A binder for this site on a Chitinophagaceae thioredoxin had to cover exposed aromatic and aliphatic side chains while also accommodating the charged residues and loop backbone around them. Every structure and binding outcome described here was computed, and none came from experiment.

Target sequence: MKRSVFILAILSFFAIQGSAQQIRAVTAADVMSRASSGDTVYIINFWATWCVPCVQELPEFNELFDRYKDKPVKIVMVSLDFKDSYPYKLDGFLRKKRVLPEVVWLMDTDPNVFIPKIEESWQGSIPATLVIQPGRYRKFIEGQVSAGQIIGLVDGISEH

Starting minibinder: EEEEKVSKEELRKALKDLAKVYSAADDDDDDTMEELVKKMKKLFKLLEKLGKGKDFKKFKKKPTKKKISSFIIYANRLLDELEDKENQ

Predicted starting complex, target first:
Amino acid sequence: MKRSVFILAILSFFAIQGSAQQIRAVTAADVMSRASSGDTVYIINFWATWCVPCVQELPEFNELFDRYKDKPVKIVMVSLDFKDSYPYKLDGFLRKKRVLPEVVWLMDTDPNVFIPKIEESWQGSIPATLVIQPGRYRKFIEGQVSAGQIIGLVDGISEH
Amino acid sequence: EEEEKVSKEELRKALKDLAKVYSAADDDDDDTMEELVKKMKKLFKLLEKLGKGKDFKKFKKKPTKKKISSFIIYANRLLDELEDKENQ
């Protein structure tokens, strides 16, 4: 009797905490390797909480998440936030802004190495968005985007 | 002449001050852009004292808000790299 009550309380406590911590630290190579093969279209956004134009476009990526959640299209939001904001300040920000897509934190330390791995022409400014289907489509946009713009690109890939 | 020593704490503070002003700046508001450029130049001067000025020369001319976001990214990652080496 009493042991069963303690087990239930412990499981409820861990479940609440576990659901709140899903931000993985990754490299650019990790991100690009996920998008390196297969038929899935990746929408990869580079942003930070201190970047107002990045924050302004977060609702557009929530719209994209809802549109594509049952399709072979994956959205990955790659945070370039400061190390001391990871994971707790970043997690609090994501909850407050109700960010729906998967978010990862970029741990690479040399932009002269990691930026060309993503896009050789990228000057490192944010926001930036990569739309990629391996062997079929690649578009890199430095600047703000809208959900409609991205939908046009992604749906255009499957047109044929 | 001896090089001035710049602490990582000074760099981190200057970087955070720049990012705070960046979040408040508006491209269409010259006063907020002037403050942003002032904070960028302060951080750039600290990087020059560290002997890292050559790595950041591309940010020196005609700083737009877009270019300053790139400068923040580069400066932050340099500071992370320096801190990681110190912990080894």
């Amino acid at each position: 009797m009493k042991r069963s009550v303690f087990i239930l309380a412990i499981l409820s406590f861990f479940a609440i905490q576990g659901s709140a911590q899903q931000i993985r630290a990754v490299t650019a190579a990790d991100v690009m390797s996920r998008a390196s093969s297969g038929d899935t279209v990746y929408i990869i956004n580079f942003w930070a909480t201190w970047c107002v134009p990045c924050v302004q476009e977060l609702p557009e990526f929530n719209e994209l998440f809802d549109r594509y959640k049952d399709k072979p299209v994956k959205i990955v939001m790659v945070s370039l936030d400061f190390k001391d904001s990871y994971p707790y300040k970043l997690d609090g920000f994501l909850r407050k802004k109700r960010v729906l897509p998967e978010v990862v934190w970029l741990m690479d330390t040399d932009p002269n190495v990691f930026i060309p791995k993503i896009e050789e022409s990228w000057q490192g400014s944010i926001p930036a968005t990569l739309v990629i289907q391996p062997g079929r489509y690649r578009k890199f946009i430095e600047g703000q985007v809208s959900a409609g713009q991205i939908i046009g690109l992604v749906d255009g890939i499957s047109e044929h | 002449e001896e090089e001035e020593k710049v602490s990582k704490e000074e760099l981190r503070k200057a970087l955070k001050d720049l990012a705070k002003v960046y979040s408040a700046a508006d491209d269409d508001d010259d006063d907020t852009m002037e403050e942003l450029v002032k904070k960028m130049k302060k951080l750039f001067k600290l990087l020059e004292k560290l002997g890292k000025g050559k790595d950041f020369k591309k940010f020196k001319k005609k700083p737009t808000k877009k270019k300053i976001s790139s400068f923040i990214i580069y400066a932050n990652r340099l500071l992370d790299e320096l801190e990681d080496k110190e912990n080894q």

In the starting model, binder helices 1 and 4 lay against target Trp50 and Phe82, and helix 4 also reached the target loops around Thr109 and Gly124. Each variant was compared with its parent, the best design up to that point.

The Y22F variant was predicted to associate with the target about as readily as the parent. Phe22 in helix 1 touched target Trp50 and Cys51 just as tyrosine had, suggesting that the hydroxyl contributed little. The parent was retained.

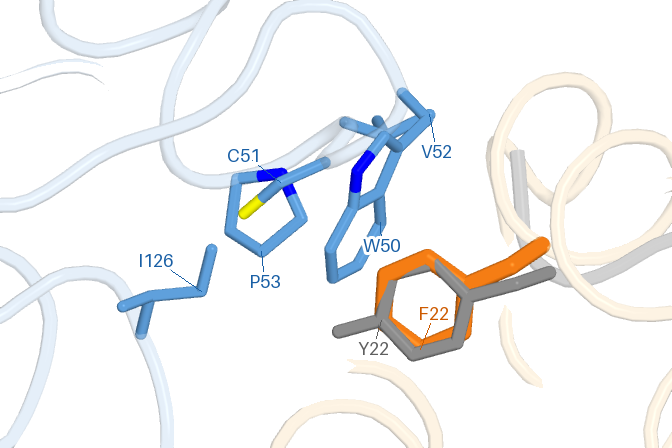
Y22F is shown near target Trp50 and Cys51, with the old side chain gray, the new one orange and target residues blue. Here and below, any dashes link polar atoms that lie close in one sampled model; the description keeps to bonds found in a majority of the models.

For I73V, predicted binding was essentially unchanged. Valine, also β-branched but one carbon smaller, preserved this helix 4 position's contacts with target Trp50 and Leu80. The mutation was not kept.

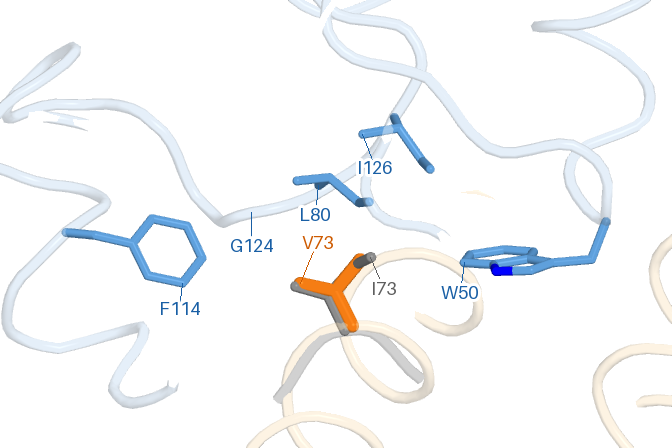
I73V is shown with target Trp50, Leu80 and Ile126.

With I73F/N76R/D84W, the complex was expected to be far less stable. These helix 4 positions had contacted target Trp50 and Leu80, Phe82, and Lys83, respectively. No reliable bound arrangement emerged, so crowding by the larger side chains remained only a possible explanation.

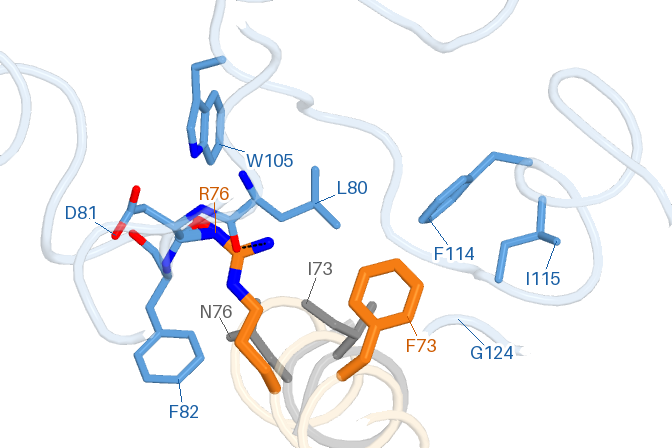
I73F and N76R are shown with target Leu80, Phe82 and Phe114.

N76D made the binder superior to the parent in predicted binding. Asp76 stayed against target Phe82, while binder Ile73 exchanged target Leu80 for Ile126. Binder Arg77 gained hydrogen bonds to the backbone of target Leu80 and Asp81, perhaps because the neighboring carboxylate helped orient it. This variant became the parent.

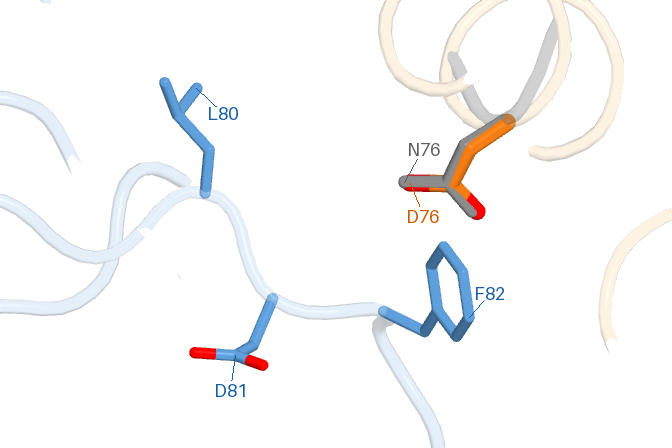
N76D is shown with target Leu80, Asp81 and Phe82.

The S70L variant was predicted to associate far less readily. Ser70 in helix 4 had hydrogen-bonded to the backbone of target Gln123 and lain against Gly124 and Ser125, whereas leucine touched only Gly124. Binder Tyr74 lost target Ile115 while gaining Asn112, and Arg77 lost its bond to target Leu80. Leucine probably needed more room than the loop allowed.

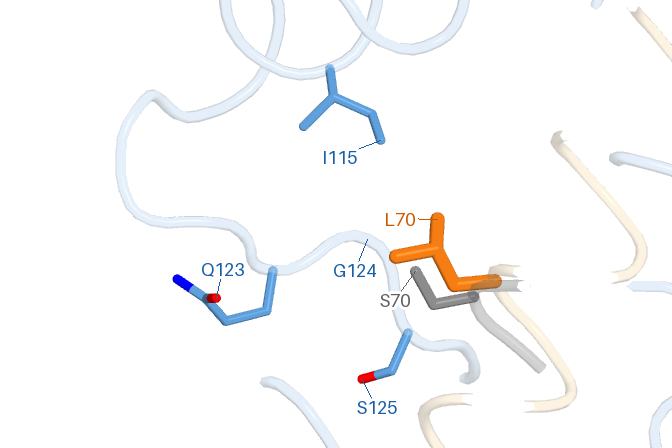
S70L is shown with target Gln123, Gly124 and Ser125.

For Y22F, now made alongside Asp76, predicted binding was again about unchanged. The ring still met target Trp50 and Cys51, and new hydrogen bonds from binder Ser23 and Asp26 brought no evident benefit. Tyr22 stayed.

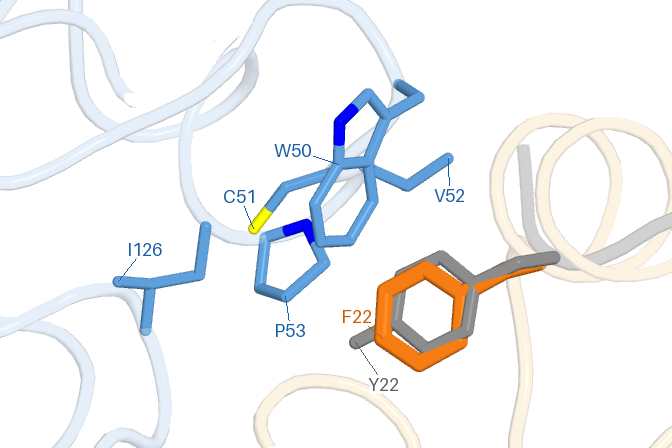
Y22F is shown with target Trp50, Cys51 and Pro53.

With D84K, the complex was expected to be about as stable as before. Binder Asp84, late in helix 4, had formed a salt bridge with target Lys83, while lysine found no lasting partner. That bridge therefore appeared dispensable, although a repulsive approach between binder Glu81 and target Asp110 also disappeared. The mutation was not kept.

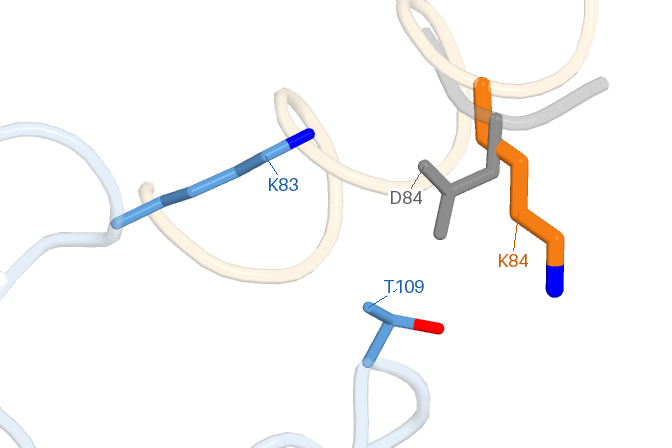
D84K is shown with target Lys83 and Thr109.

K16R/S23D/S69N left the binder inferior to the parent in predicted binding. In helix 1, Arg16 kept the salt bridge to target Asp84 but lost Phe82, and position 23 moved from target Trp50 to Val52. In helix 4, Asn69 retained serine's Trp50 contact and bond to the Ile126 backbone, and also touched Ser125. Reduced coverage of the aromatic residues may have mattered, but no mutation was isolated.

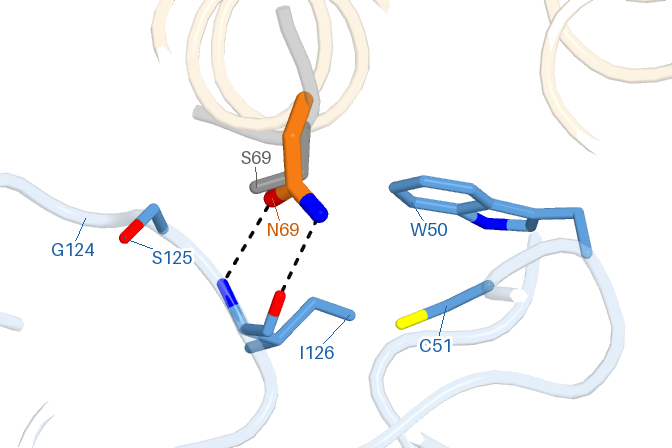
S69N is shown with target Trp50, Ser125 and Ile126.

The S23D/I72T/D76E variant was predicted to associate far less readily, and its placement on the target was uncertain. Binder Ile72 had spanned target Trp50 and Phe82, with Ser23 beside the former and Asp76 beside the latter. A smaller, polar threonine plausibly suited these rings poorly, though either acidic mutation could also have contributed.

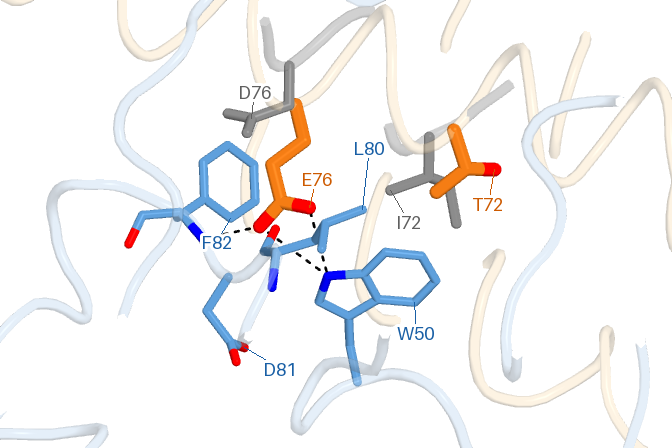
D76E and I72T are shown with target Trp50, Asp81 and Phe82.

For I72L/L78T/D84E, all in helix 4, predicted binding was about unchanged. Leu72 kept target Trp50 but lost Phe82, and position 78 remained marginal. Glu84 traded the Lys83 salt bridge for a hydrogen bond to target Thr109, while binder Lys58 and Lys66 gained polar interactions with target Gln123 and Glu142. Gains and losses may have balanced, and the parent was retained.

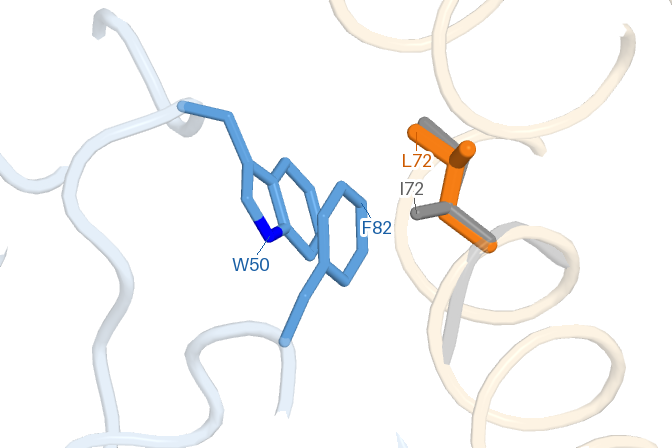
I72L is shown with target Trp50 and Phe82.

With I73H, the complex was expected to be far less stable. Isoleucine had touched target Trp50 and Ile126, whereas histidine turned to Leu80, Phe114 and Ile115 and hydrogen-bonded to the Gly124 backbone. Binder Arg77 also lost its bond to target Asp81. Burying a polar ring among hydrophobic residues probably cost more than the new bond repaid.

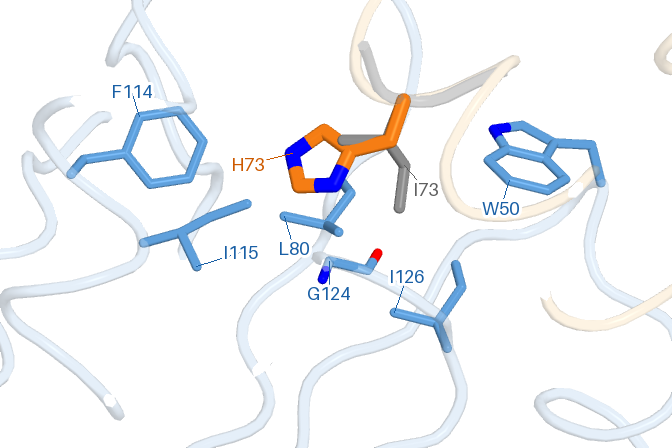
I73H is shown with target Trp50, Leu80, Phe114 and Gly124.

I73L/D76V/R77I made the binder far inferior in predicted binding, and no dependable complex was obtained. Binder Arg77 had hydrogen-bonded to the backbone of target Leu80, Asp81, Leu106 and Asp108, which an isoleucine side chain cannot do. That loss was a likely cause, but it coincided with removal of the Asp76 charge and reshaping of position 73 beside target Trp50.

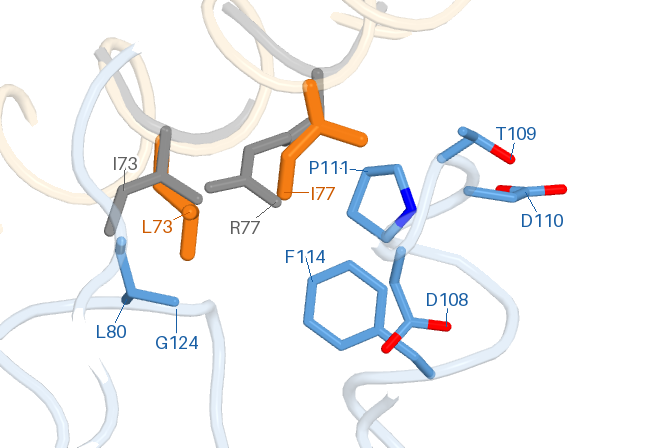
R77I and I73L are shown with target Leu80, Asp108 and Phe114.

The L15T/S69Q/R77H variant was predicted to associate far less readily. Thr15 in helix 1 only grazed target Phe82, which leucine had covered, while Gln69 preserved serine's interactions. His77 bonded to target Thr109 and Asp110 in place of arginine's backbone partners. Its shorter reach and the weakened Phe82 contact were both plausible causes.

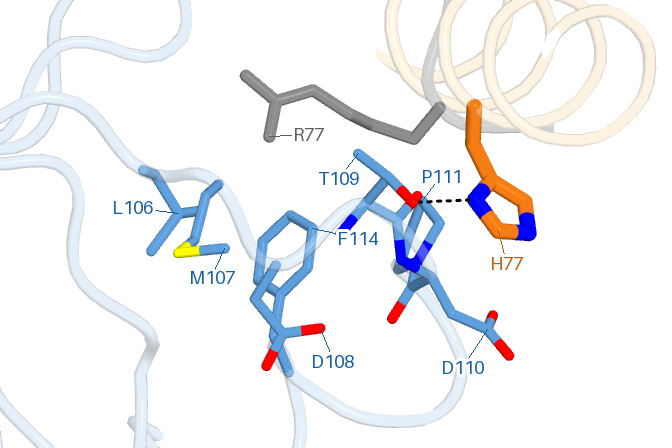
R77H is shown with target Leu106, Asp108, Thr109 and Asp110.

For Y22V/S23L/S70Q, predicted binding was greatly weakened. Val22 lost target Cys51 and only skimmed Trp50, although Leu23 still touched that ring. Gln70 kept the bond to the target Gln123 backbone but put more bulk against the loop. Either this bulk or the missing aromatic ring at position 22 could have been responsible.

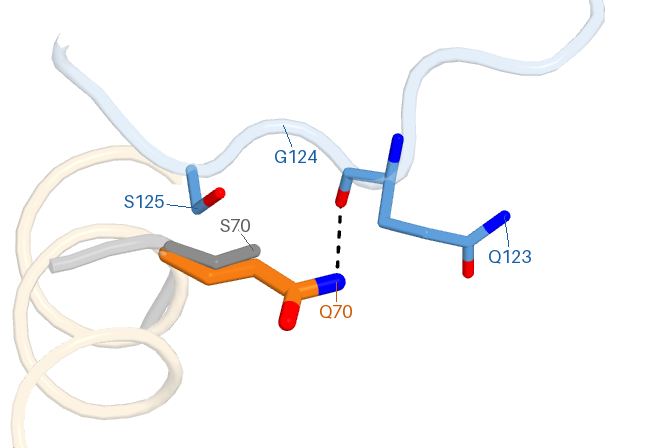
S70Q is shown with target Gln123, Gly124 and Ser125.

With I73V/Y74R/D84E, the complex was expected to be more stable. Arg74 in helix 4 kept tyrosine's contacts with target Pro111 and Ile115 and added hydrogen bonds to Asn112 and the Gln123 backbone. Val73 touched target Leu80 as well as Trp50 and Ile126, and Glu84 left Lys83 for Thr109. Binder Lys58 and Lys66 engaged target Gln123 and Glu142, while Arg77 lost its Leu80 bond. Arginine's long aliphatic stem and polar tip seemed to suit this mixed surface, but Y74R was never tested alone. All three mutations passed into the new parent.

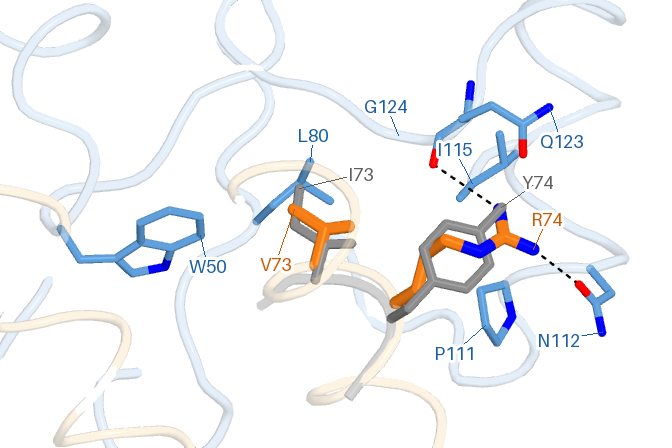
Y74R and I73V are shown with target Trp50, Pro111, Asn112 and Gln123.

D27G/S70A/I72L left the binder on par with the parent in predicted binding. Loop position 27 had no steady contact in either form, and Leu72 again kept target Trp50 while losing Phe82. Ala70 nestled against target Gln123, Gly124 and Ser125 without serine's hydrogen bond, suggesting that small size mattered more than the hydroxyl. These mutations were not kept.

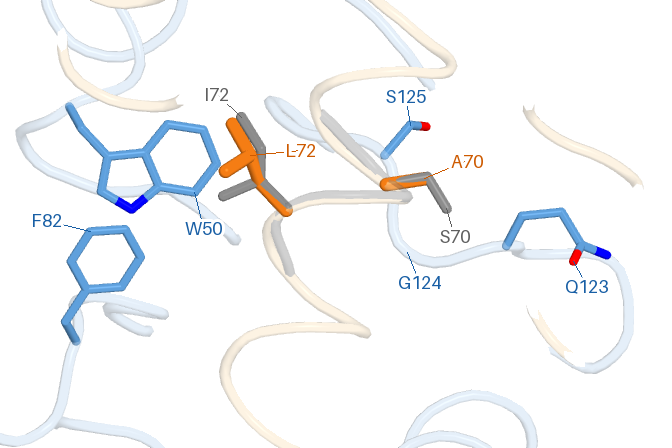
S70A and I72L are shown with target Trp50, Phe82, Gln123 and Gly124.

The best design overall carried I73V/Y74R/N76D/D84E. Its interface was modelled with confidence, and it was predicted to bind better than the starting design.

Final sequence: EEEEKVSKEELRKALKDLAKVYSAADDDDDDTMEELVKKMKKLFKLLEKLGKGKDFKKFKKKPTKKKISSFIVRADRLLDELEEKENQ

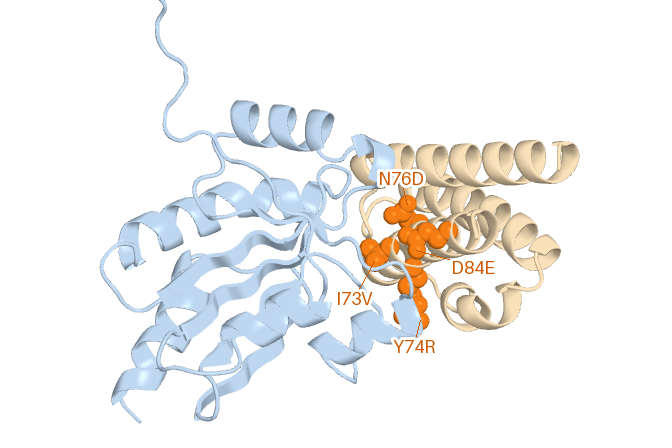
The final complex is shown with the target pale blue, the binder pale orange and side chains differing from the start as orange spheres.

Overall, the predictions favored hydrophobic coverage of target Trp50 and Phe82 by binder Leu15, Ala19, an aromatic residue at 22, isoleucine or leucine at 72, and valine or isoleucine at 73. Beside the target's Gln123–Ser125 loop, they favored small residues, with Ser69 and either serine or alanine at 70. The preferred polar arrangement was Asp76 next to Arg77, which bonded to target backbone, together with Arg74 near target Asn112, although support for Arg74 came only from a combined variant. Binder position 84 tolerated either charge. The clearest mutations to avoid were leucine at 70 and histidine at 73. Combined variants also argued, less directly, against replacing Arg77, shrinking position 22, or placing threonine at 15 or 72.